The binder in this study covers a largely helical patch on a putative toxin-antitoxin system toxin component of the PIN family, from a Lentisphaeria bacterium. Greasy side chains lie exposed there beside charged and polar ones.

Target sequence, possibly one domain of the protein: MMFYAVIDTNVLVSALLNINSNPGIVLCSVFNGQTTPLINTDILAEYREVLARKKFHFPKETVDIILKRLENSSLKTEEIPAEFPEVSDPKDRCFFAVTMAARQTEEALLITGNIRHFPQQPFVVTPAQFVEMLHNRA

Starting nanobody: EVQLVESGGGLVQPGGSLRLSCAASGYSISGAIMGWYRQAPGKGREFVAAIFWDGEADYADSVKGRFTISRDNSKNTVYLQMNSLRAEDTAVYYCAALRFSRGIQLYWGQGTQVTVSS

A model of the two together, with the target as the first chain:
């Protein structure tokens, strides 16, 4: 069974810091074909910017491989041209807007460790919650 | 000790083909992500292609459709078939192996020169 998900940038950061964590399992589910990531140009640009930050010490070449796989595994999903004042951070609005656009045609999820930054909805889930969903559909 | 040894580089005319090989020793490639990068004089190292343990491959936009990465786990070797070569493909090509364990481990070969010129 295929999942469709917008993945918050910090989930990717956490995955690369510890691949054995719940965020790591989320990323591996993309590599294994269990999860189709949903992105747009702005989300991909944010991934590149954040993962390149010196404080993380991620090798550039590793980031290149991961982002190319994410890009090639993804469905490109444009934002709904709508306002989400309930999401105060503009970057979080982009993630939510892409999720809402995808939900017009798919049962898309938003996977984030910062669940309190988003409206309380059943499709906004933490990495731990998503890992439980993966196990239940296995 | 992990070693990656590239071979198959050389001089080729535009429109020609070349096949690069990367033989690994001290390390099994069967569970790794293997990749090719290239570096032209005065430029940074750029991603060319990667192949995952299941054979799924990703390519830079500039080489997609012309280059094919493949792996032969029984020979512990990864390949890059380069077709329709152009002058801008001239570079030193490096094999890379990426392994996740407790951290990210990235290994490099010494490189092989590819020159595309008439």
């Amino acid at each position: 069974m295929m999942f469709y998900a917008v993945i918050d940038t910090n989930v990717l950061v956490s995955a690369l810091l510890n691949i054995n964590s719940n965020p790591g399992i989320v990323l591996c589910s993309v590599f294994n074909g269990q999860t189709t990531p949903l992105i747009n140009t702005d989300i991909l640009a944010e991934y590149r910017e954040v993962l390149a930050r010196k404080k993380f010490h991620f090798p550039k070449e590793t980031v290149d491989i991961i982002l190319k796989r994410l890009e090639n595994s993804s469905l490109k999903t444009e934002e709904i041209p709508a306002e989400f004042p309930e999401v105060s951070d503009p970057k979080d609005r982009c993630f939510f807007a892409v999720t809402m656009a995808a939900r017009q045609t798919e049962e898309a999820l938003l996977i984030t460790g910062n669940i309190r930054h988003f409206p309380q909805q059943p499709f906004v889930v933490t990495p731990a919650q998503f890992v439980e969903m993966l196990h239940n559909r296995a | 000790e992990v070693q990656l040894v590239e071979s198959g580089g050389g001089l080729v005319q535009p429109g020609g083909s070349l096949r690069l090989s990367c033989a690994a020793s001290g390390y099994s490639i069967s569970g790794a992500i293997m990749g090719w990068y290239r570096q032209a004089p005065g430029k940074g190292r750029e991603f060319v292609a990667a192949i995952f343990w299941d054979g799924e491959a990703d390519y830079a936009d500039s080489v997609k459709g012309r280059f094919t990465i493949s792996r032969d786990n029984s020979k512990n070797t990864v390949y890059l078939q380069m077709n329709s070569l152009r002058a801008e493909d001239t570079a030193v090509y490096y094999c890379a192996a990426l392994r996740f364990s407790r951290g990210i481990q990235l290994y490099w070969g010494q490189g092989t020169q590819v020159t595309v010129s008439s």

Residues are numbered sequentially along each chain, not by an antibody scheme. Every structure and every change in binding described here is a prediction, not a measurement.

At the start, the nanobody's Ile33, Tyr37, Phe47, Ala50 and Phe52 surround the target's Ile65. The binder's CDR2 loop faces Phe31, Lys68, Arg69 and Asn72, while CDR3 reaches Ile19, Glu61 and Thr62. Each variant is built on the best design so far, the incumbent, and compared with it.

## Positions 58 and 101

Asp58Glu + Ser101Gly ranks better and becomes the incumbent. In CDR2, Glu58 still touches the target's Lys68, Arg69 and Asn72, but the salt bridge to Arg69 passes to the binder's Asp54. In CDR3, Ser101 only grazed the target, whereas Gly101 forms a backbone hydrogen bond with Ile19, and neighboring Phe100 gains the target's Leu16 and Thr62. Glycine may let the loop settle closer, though either mutation could be responsible.

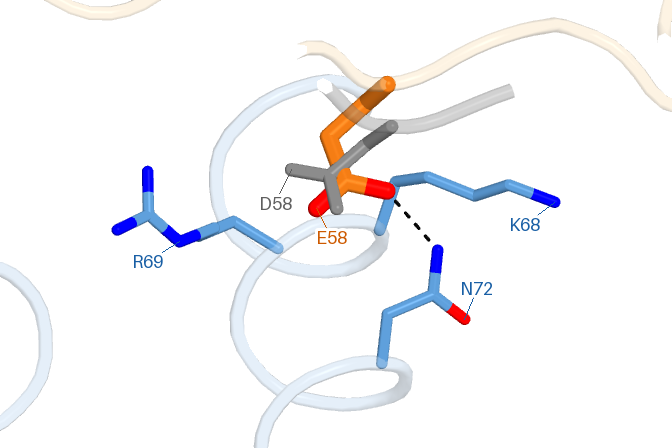
Asp58Glu beside the target's Lys68, Arg69 and Asn72, with the old side chain in gray, the new one in orange and target residues in blue. Throughout, dashed lines are the polar contacts of just the one model drawn; some don't hold up in repeat predictions, and the text doesn't count them.

## Positions 98 and 100

Leu98Val + Phe100Asn is a far poorer predicted binder, and the model cannot place it reliably. In the incumbent's CDR3, Leu98 rests on the target's Thr62, and Phe100 lies against Leu16, Ile19, Thr62 and Ile66. A small polar amide is probably a poor substitute for a ring in such greasy surroundings, but the shorter valine may contribute too.

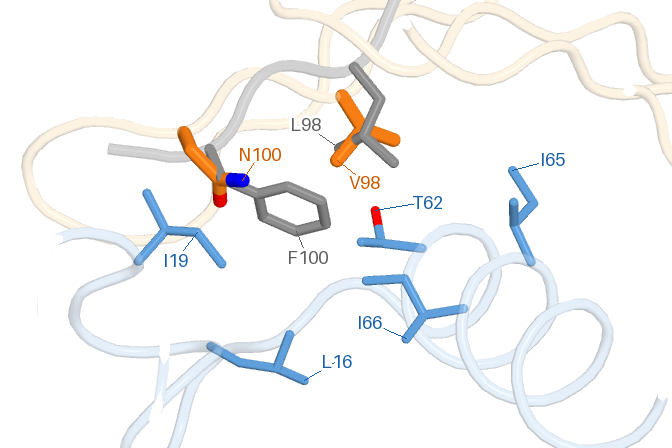
Leu98Val + Phe100Asn with the target's Leu16, Ile19, Thr62, Ile65 and Ile66.

## Position 54

Asp54Gly ranks better and is carried forward. This CDR2 position gives up its salt bridge to the target's Arg69 and keeps no steady contact. However, the binder's Glu56 and Glu58 now both pair with that arginine, and Leu98 regains a contact with the target's Ile65. The aspartate seems to have been dispensable with other acids so close by.

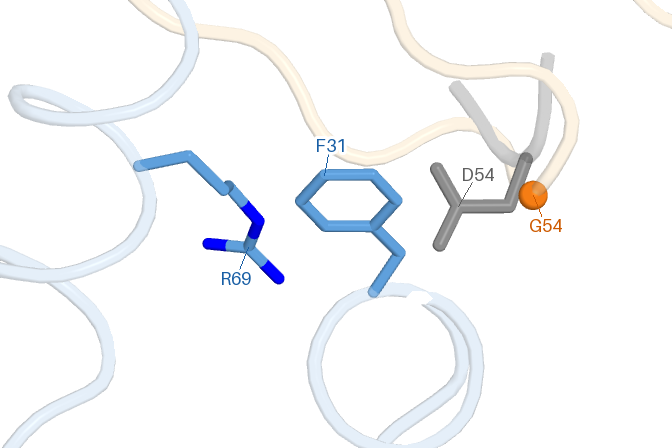
Asp54Gly near the target's Phe31 and Arg69.

## Position 52

Phe52Tyr ranks far worse. Phe52, in CDR2, lies against the target's Phe31, Ile65 and Arg69. Tyrosine keeps Arg69 and hydrogen-bonds to the backbone of Ile65, but loses the close packing with Phe31 and Ile65. In this version of the loop, accommodating the hydroxyl may pull the ring off its nonpolar neighbors.

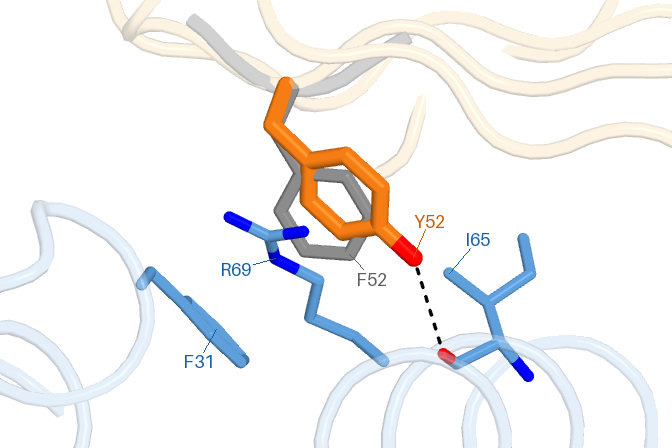
Phe52Tyr with the target's Phe31, Ile65 and Arg69.

## Positions 50 and 52

Ala50Ser + Phe52Met is a much poorer predicted binder, with no dependable placement on the target. Both original CDR2 residues touch the target's Ile65. Serine brings a polar group to that hydrophobic spot, and methionine swaps a flat ring for a flexible chain. Either could plausibly loosen the fit.

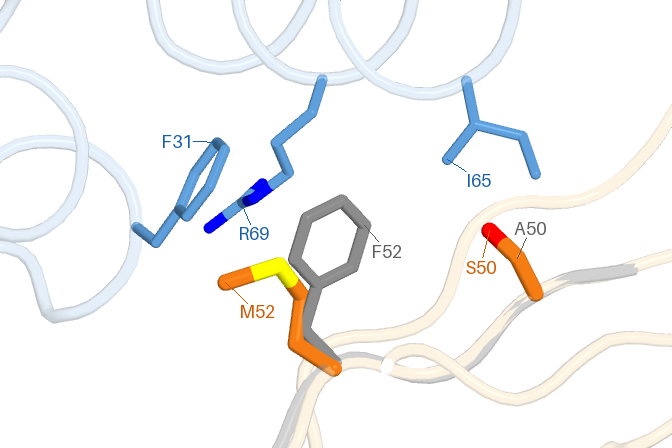
Ala50Ser + Phe52Met laid onto the incumbent's pose, with the target's Phe31, Ile65 and Arg69.

## Positions 50, 103 and 104

Ala50Met + Gly103Met + Ile104Ser ranks far worse, and its position on the target is uncertain. In the incumbent, Ala50 sits against the target's Ile65. In CDR3, Gly103 makes a backbone hydrogen bond with Leu17, and Ile104 covers the target's Leu16, Phe58, Pro59 and Thr62. The methionines may crowd tight spaces while serine strips away hydrophobic cover, but these effects cannot be separated.

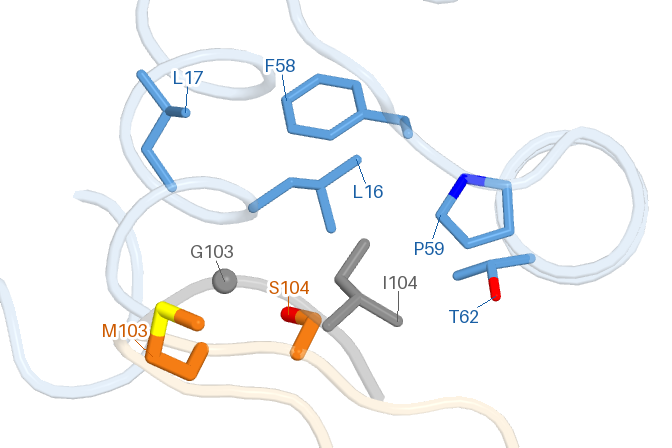
Gly103Met + Ile104Ser laid onto the incumbent's pose, with the target's Leu16, Leu17, Phe58, Pro59 and Thr62.

## Position 103

With Gly103Lys, the design ranks worse. The backbone hydrogen bond to the target's Leu17 disappears, and lysine finds no lasting partner. The binder's Leu98 also loses Ile65, Phe100 loses Leu16, and Glu56 loses its salt bridge to Arg69. Glycine may permit a CDR3 shape that a residue with a side chain adopts less easily.

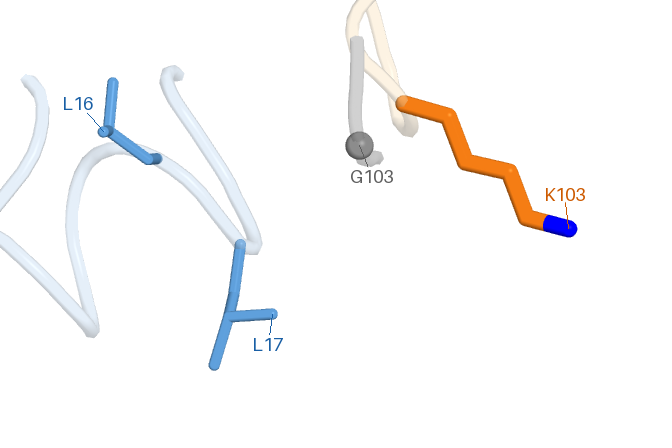
Gly103Lys beside the target's Leu16 and Leu17.

## Position 104

Ile104Val is a better predicted binder and takes over as incumbent. One carbon smaller, valine keeps the target's Leu16, Pro59 and Thr62 and lets go of Phe58. The contacts do not explain the gain, although a more compact hydrophobic group might fit more comfortably.

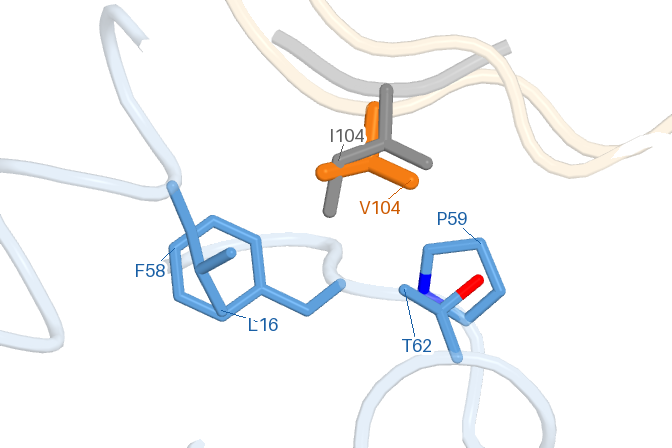
Ile104Val with the target's Leu16, Phe58, Pro59 and Thr62.

## Position 52 alongside Val104

Phe52Tyr, made on the new incumbent, ranks far worse. This time the ring stays against both Phe31 and Arg69 of the target, again trading its packing with Ile65 for a hydrogen bond to that residue's backbone. Losing Phe31 therefore cannot be the whole explanation for tyrosine's poor showing in this loop.

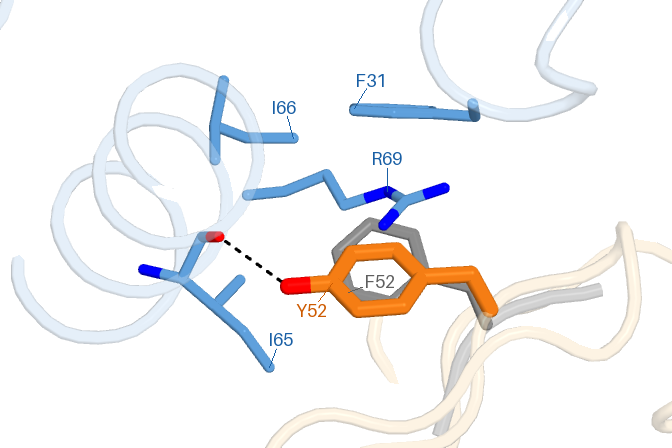
Phe52Tyr among the target's Phe31, Ile65, Ile66 and Arg69.

## Positions 58, 101 and 106

Glu58Asp + Gly101Leu + Leu106Met is a poorer predicted binder. Asp58 has the same target partners as the glutamate. Leu101 loses the backbone hydrogen bond to Ile19, and Met106, also in CDR3, keeps the target's Pro59 but exchanges Glu61 for Thr62. The binder's Tyr37 and Trp53 gain hydrogen bonds, yet Leu98 and Phe100 both lose packing. That points toward a disturbed CDR3 without singling out a mutation.

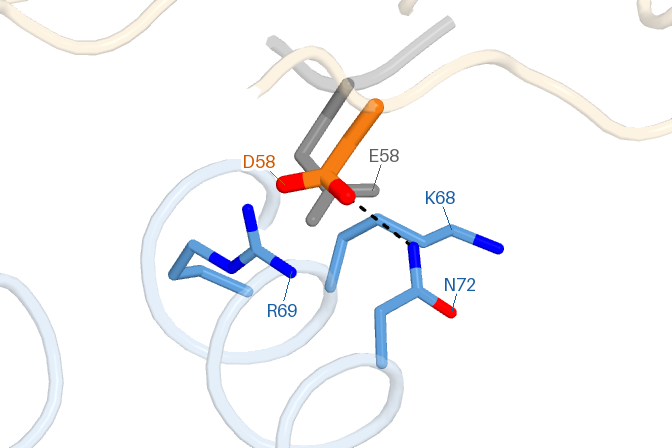
Glu58Asp with the target's Lys68, Arg69 and Asn72.

## Position 28

Ser28Ala ranks about the same, so the incumbent stays. Neither side chain at this CDR1 position makes steady contact with the target, which probably explains why removing the hydroxyl matters so little.

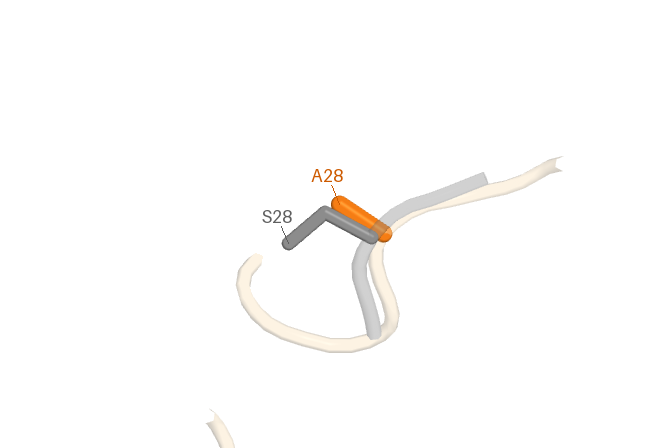
Ser28Ala, with no target residue close enough to be drawn.

## Positions 52, 53 and 58

Phe52Tyr + Trp53Pro + Glu58Gly ranks better and becomes the incumbent. The binder shifts on the target. Tyr52 lies against Phe31 and Arg69 and hydrogen-bonds to the backbones of both Ile65 and Arg69. Pro53 retains tryptophan's contact with Phe31, which now also touches the binder's Ile33 and forms a backbone hydrogen bond with Gly54.

There are costs: Gly58 gives up the salt bridge to Arg69 and the hydrogen bond to Asn72, and Leu98 and Phe100 lose some earlier partners. Tyrosine alone ranked far worse twice, so its value appears to depend on context. Smaller residues at 53 and 58 may let CDR2 settle where the hydroxyl is useful, though neither was tested alone.

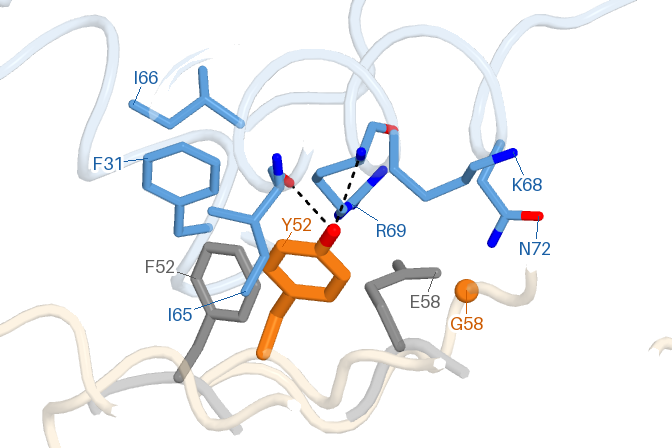
Phe52Tyr + Glu58Gly with the target's Phe31, Ile65, Ile66, Lys68, Arg69 and Asn72.

## Positions 53 and 98

Pro53Gly + Leu98Val ranks worse. Gly53 replaces proline's packing against the target's Phe31 with a backbone hydrogen bond. Val98 touches Ile65 instead of Thr62 and Ile66. The binder's Phe100 also loses Cys28, and Val104 loses its hydrogen bond to Thr62, though some new packing appears. A floppier CDR2, valine's shorter reach, or both could be responsible.

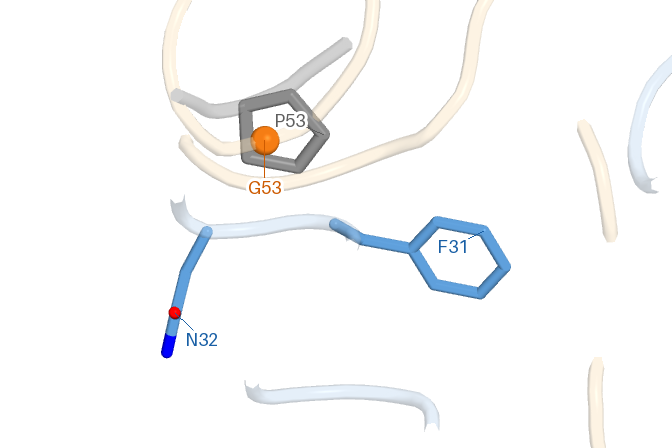
Pro53Gly near the target's Phe31 and Asn32.

## Positions 52, 101 and 104

Tyr52Phe + Gly101Arg + Val104Asp is a far poorer predicted binder, and no trustworthy complex emerges. Phenylalanine lacks the hydroxyl that bonded to the target's backbone, and arginine adds bulk where glycine skimmed Ile19 and Asn20. Aspartate puts a charge where valine met the target's Leu16 and Pro59. Burying that charge is probably costly, but all three mutations are suspects.

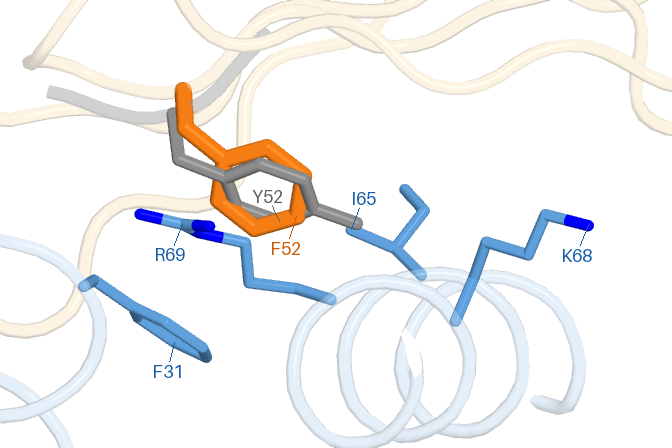
Tyr52Phe with the target's Phe31, Ile65, Lys68 and Arg69.

## Position 57

Ala57Tyr leaves the ranking essentially unchanged and is not kept. This CDR2 residue hydrogen-bonds to the target's Asn72 through its backbone, which either amino acid can do. The added ring finds no partner on the target.

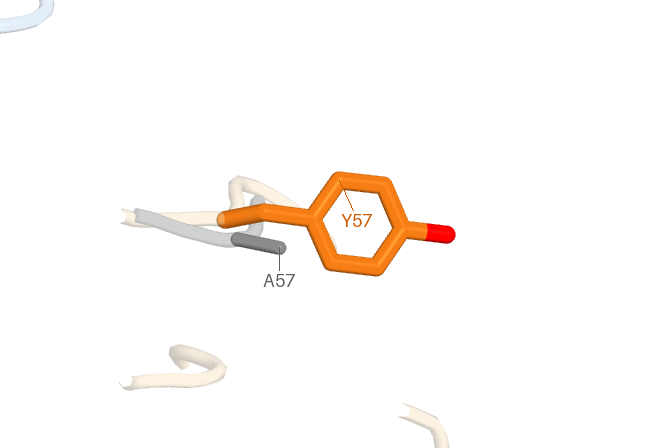
Ala57Tyr, shown without any target residues.

## The final design

The best design overall is the incumbent established by Phe52Tyr + Trp53Pro + Glu58Gly. It also carries Asp54Gly, Ser101Gly and Ile104Val. It is a far better predicted binder than the starting nanobody, and its interface is modelled with confidence.

Final sequence: EVQLVESGGGLVQPGGSLRLSCAASGYSISGAIMGWYRQAPGKGREFVAAIYPGGEAGYADSVKGRFTISRDNSKNTVYLQMNSLRAEDTAVYYCAALRFGRGVQLYWGQGTQVTVSS

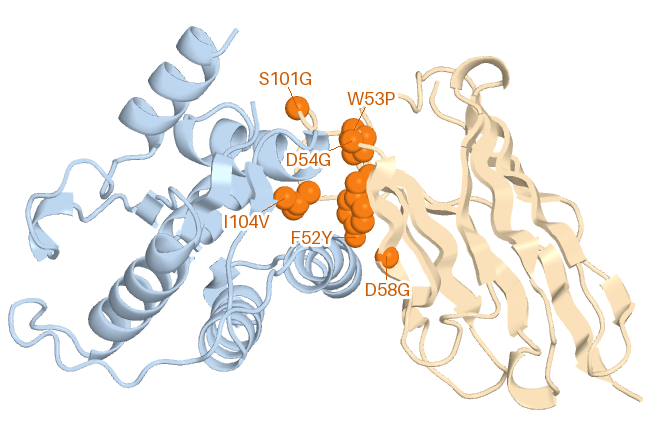
The whole final complex, with the target in pale blue, the binder in pale orange and side chains that differ from the start as orange spheres.

## What this target wants

The predictions favor a hydrophobic center. The binder's Ile33, Tyr37, Phe47 and small Ala50 enclose the target's Ile65, with Tyr37, Leu106 and Trp108 against Glu61. In CDR3, they favor Leu98 against Thr62 and Ile66, an aromatic Phe100 against Ile19, Cys28 and Phe31, and a compact Val104 against Leu16 and Pro59. Glycine appears to suit binder positions 101 and 103.

In CDR2, the favored arrangement is Tyr52 together with Pro53, Gly54 and Gly58. It gathers around the target's Phe31 and, with Ala57 and Tyr59, hydrogen-bonds to the helix running from Ile65 to Asn72. Salt bridges to Arg69 appear optional.

The predictions argue against introducing Tyr52 on its own or lysine at 103. Polar residues at 50, 100 or 104 and bulky ones at 101 also look best avoided, although those were only tried in combination with other mutations.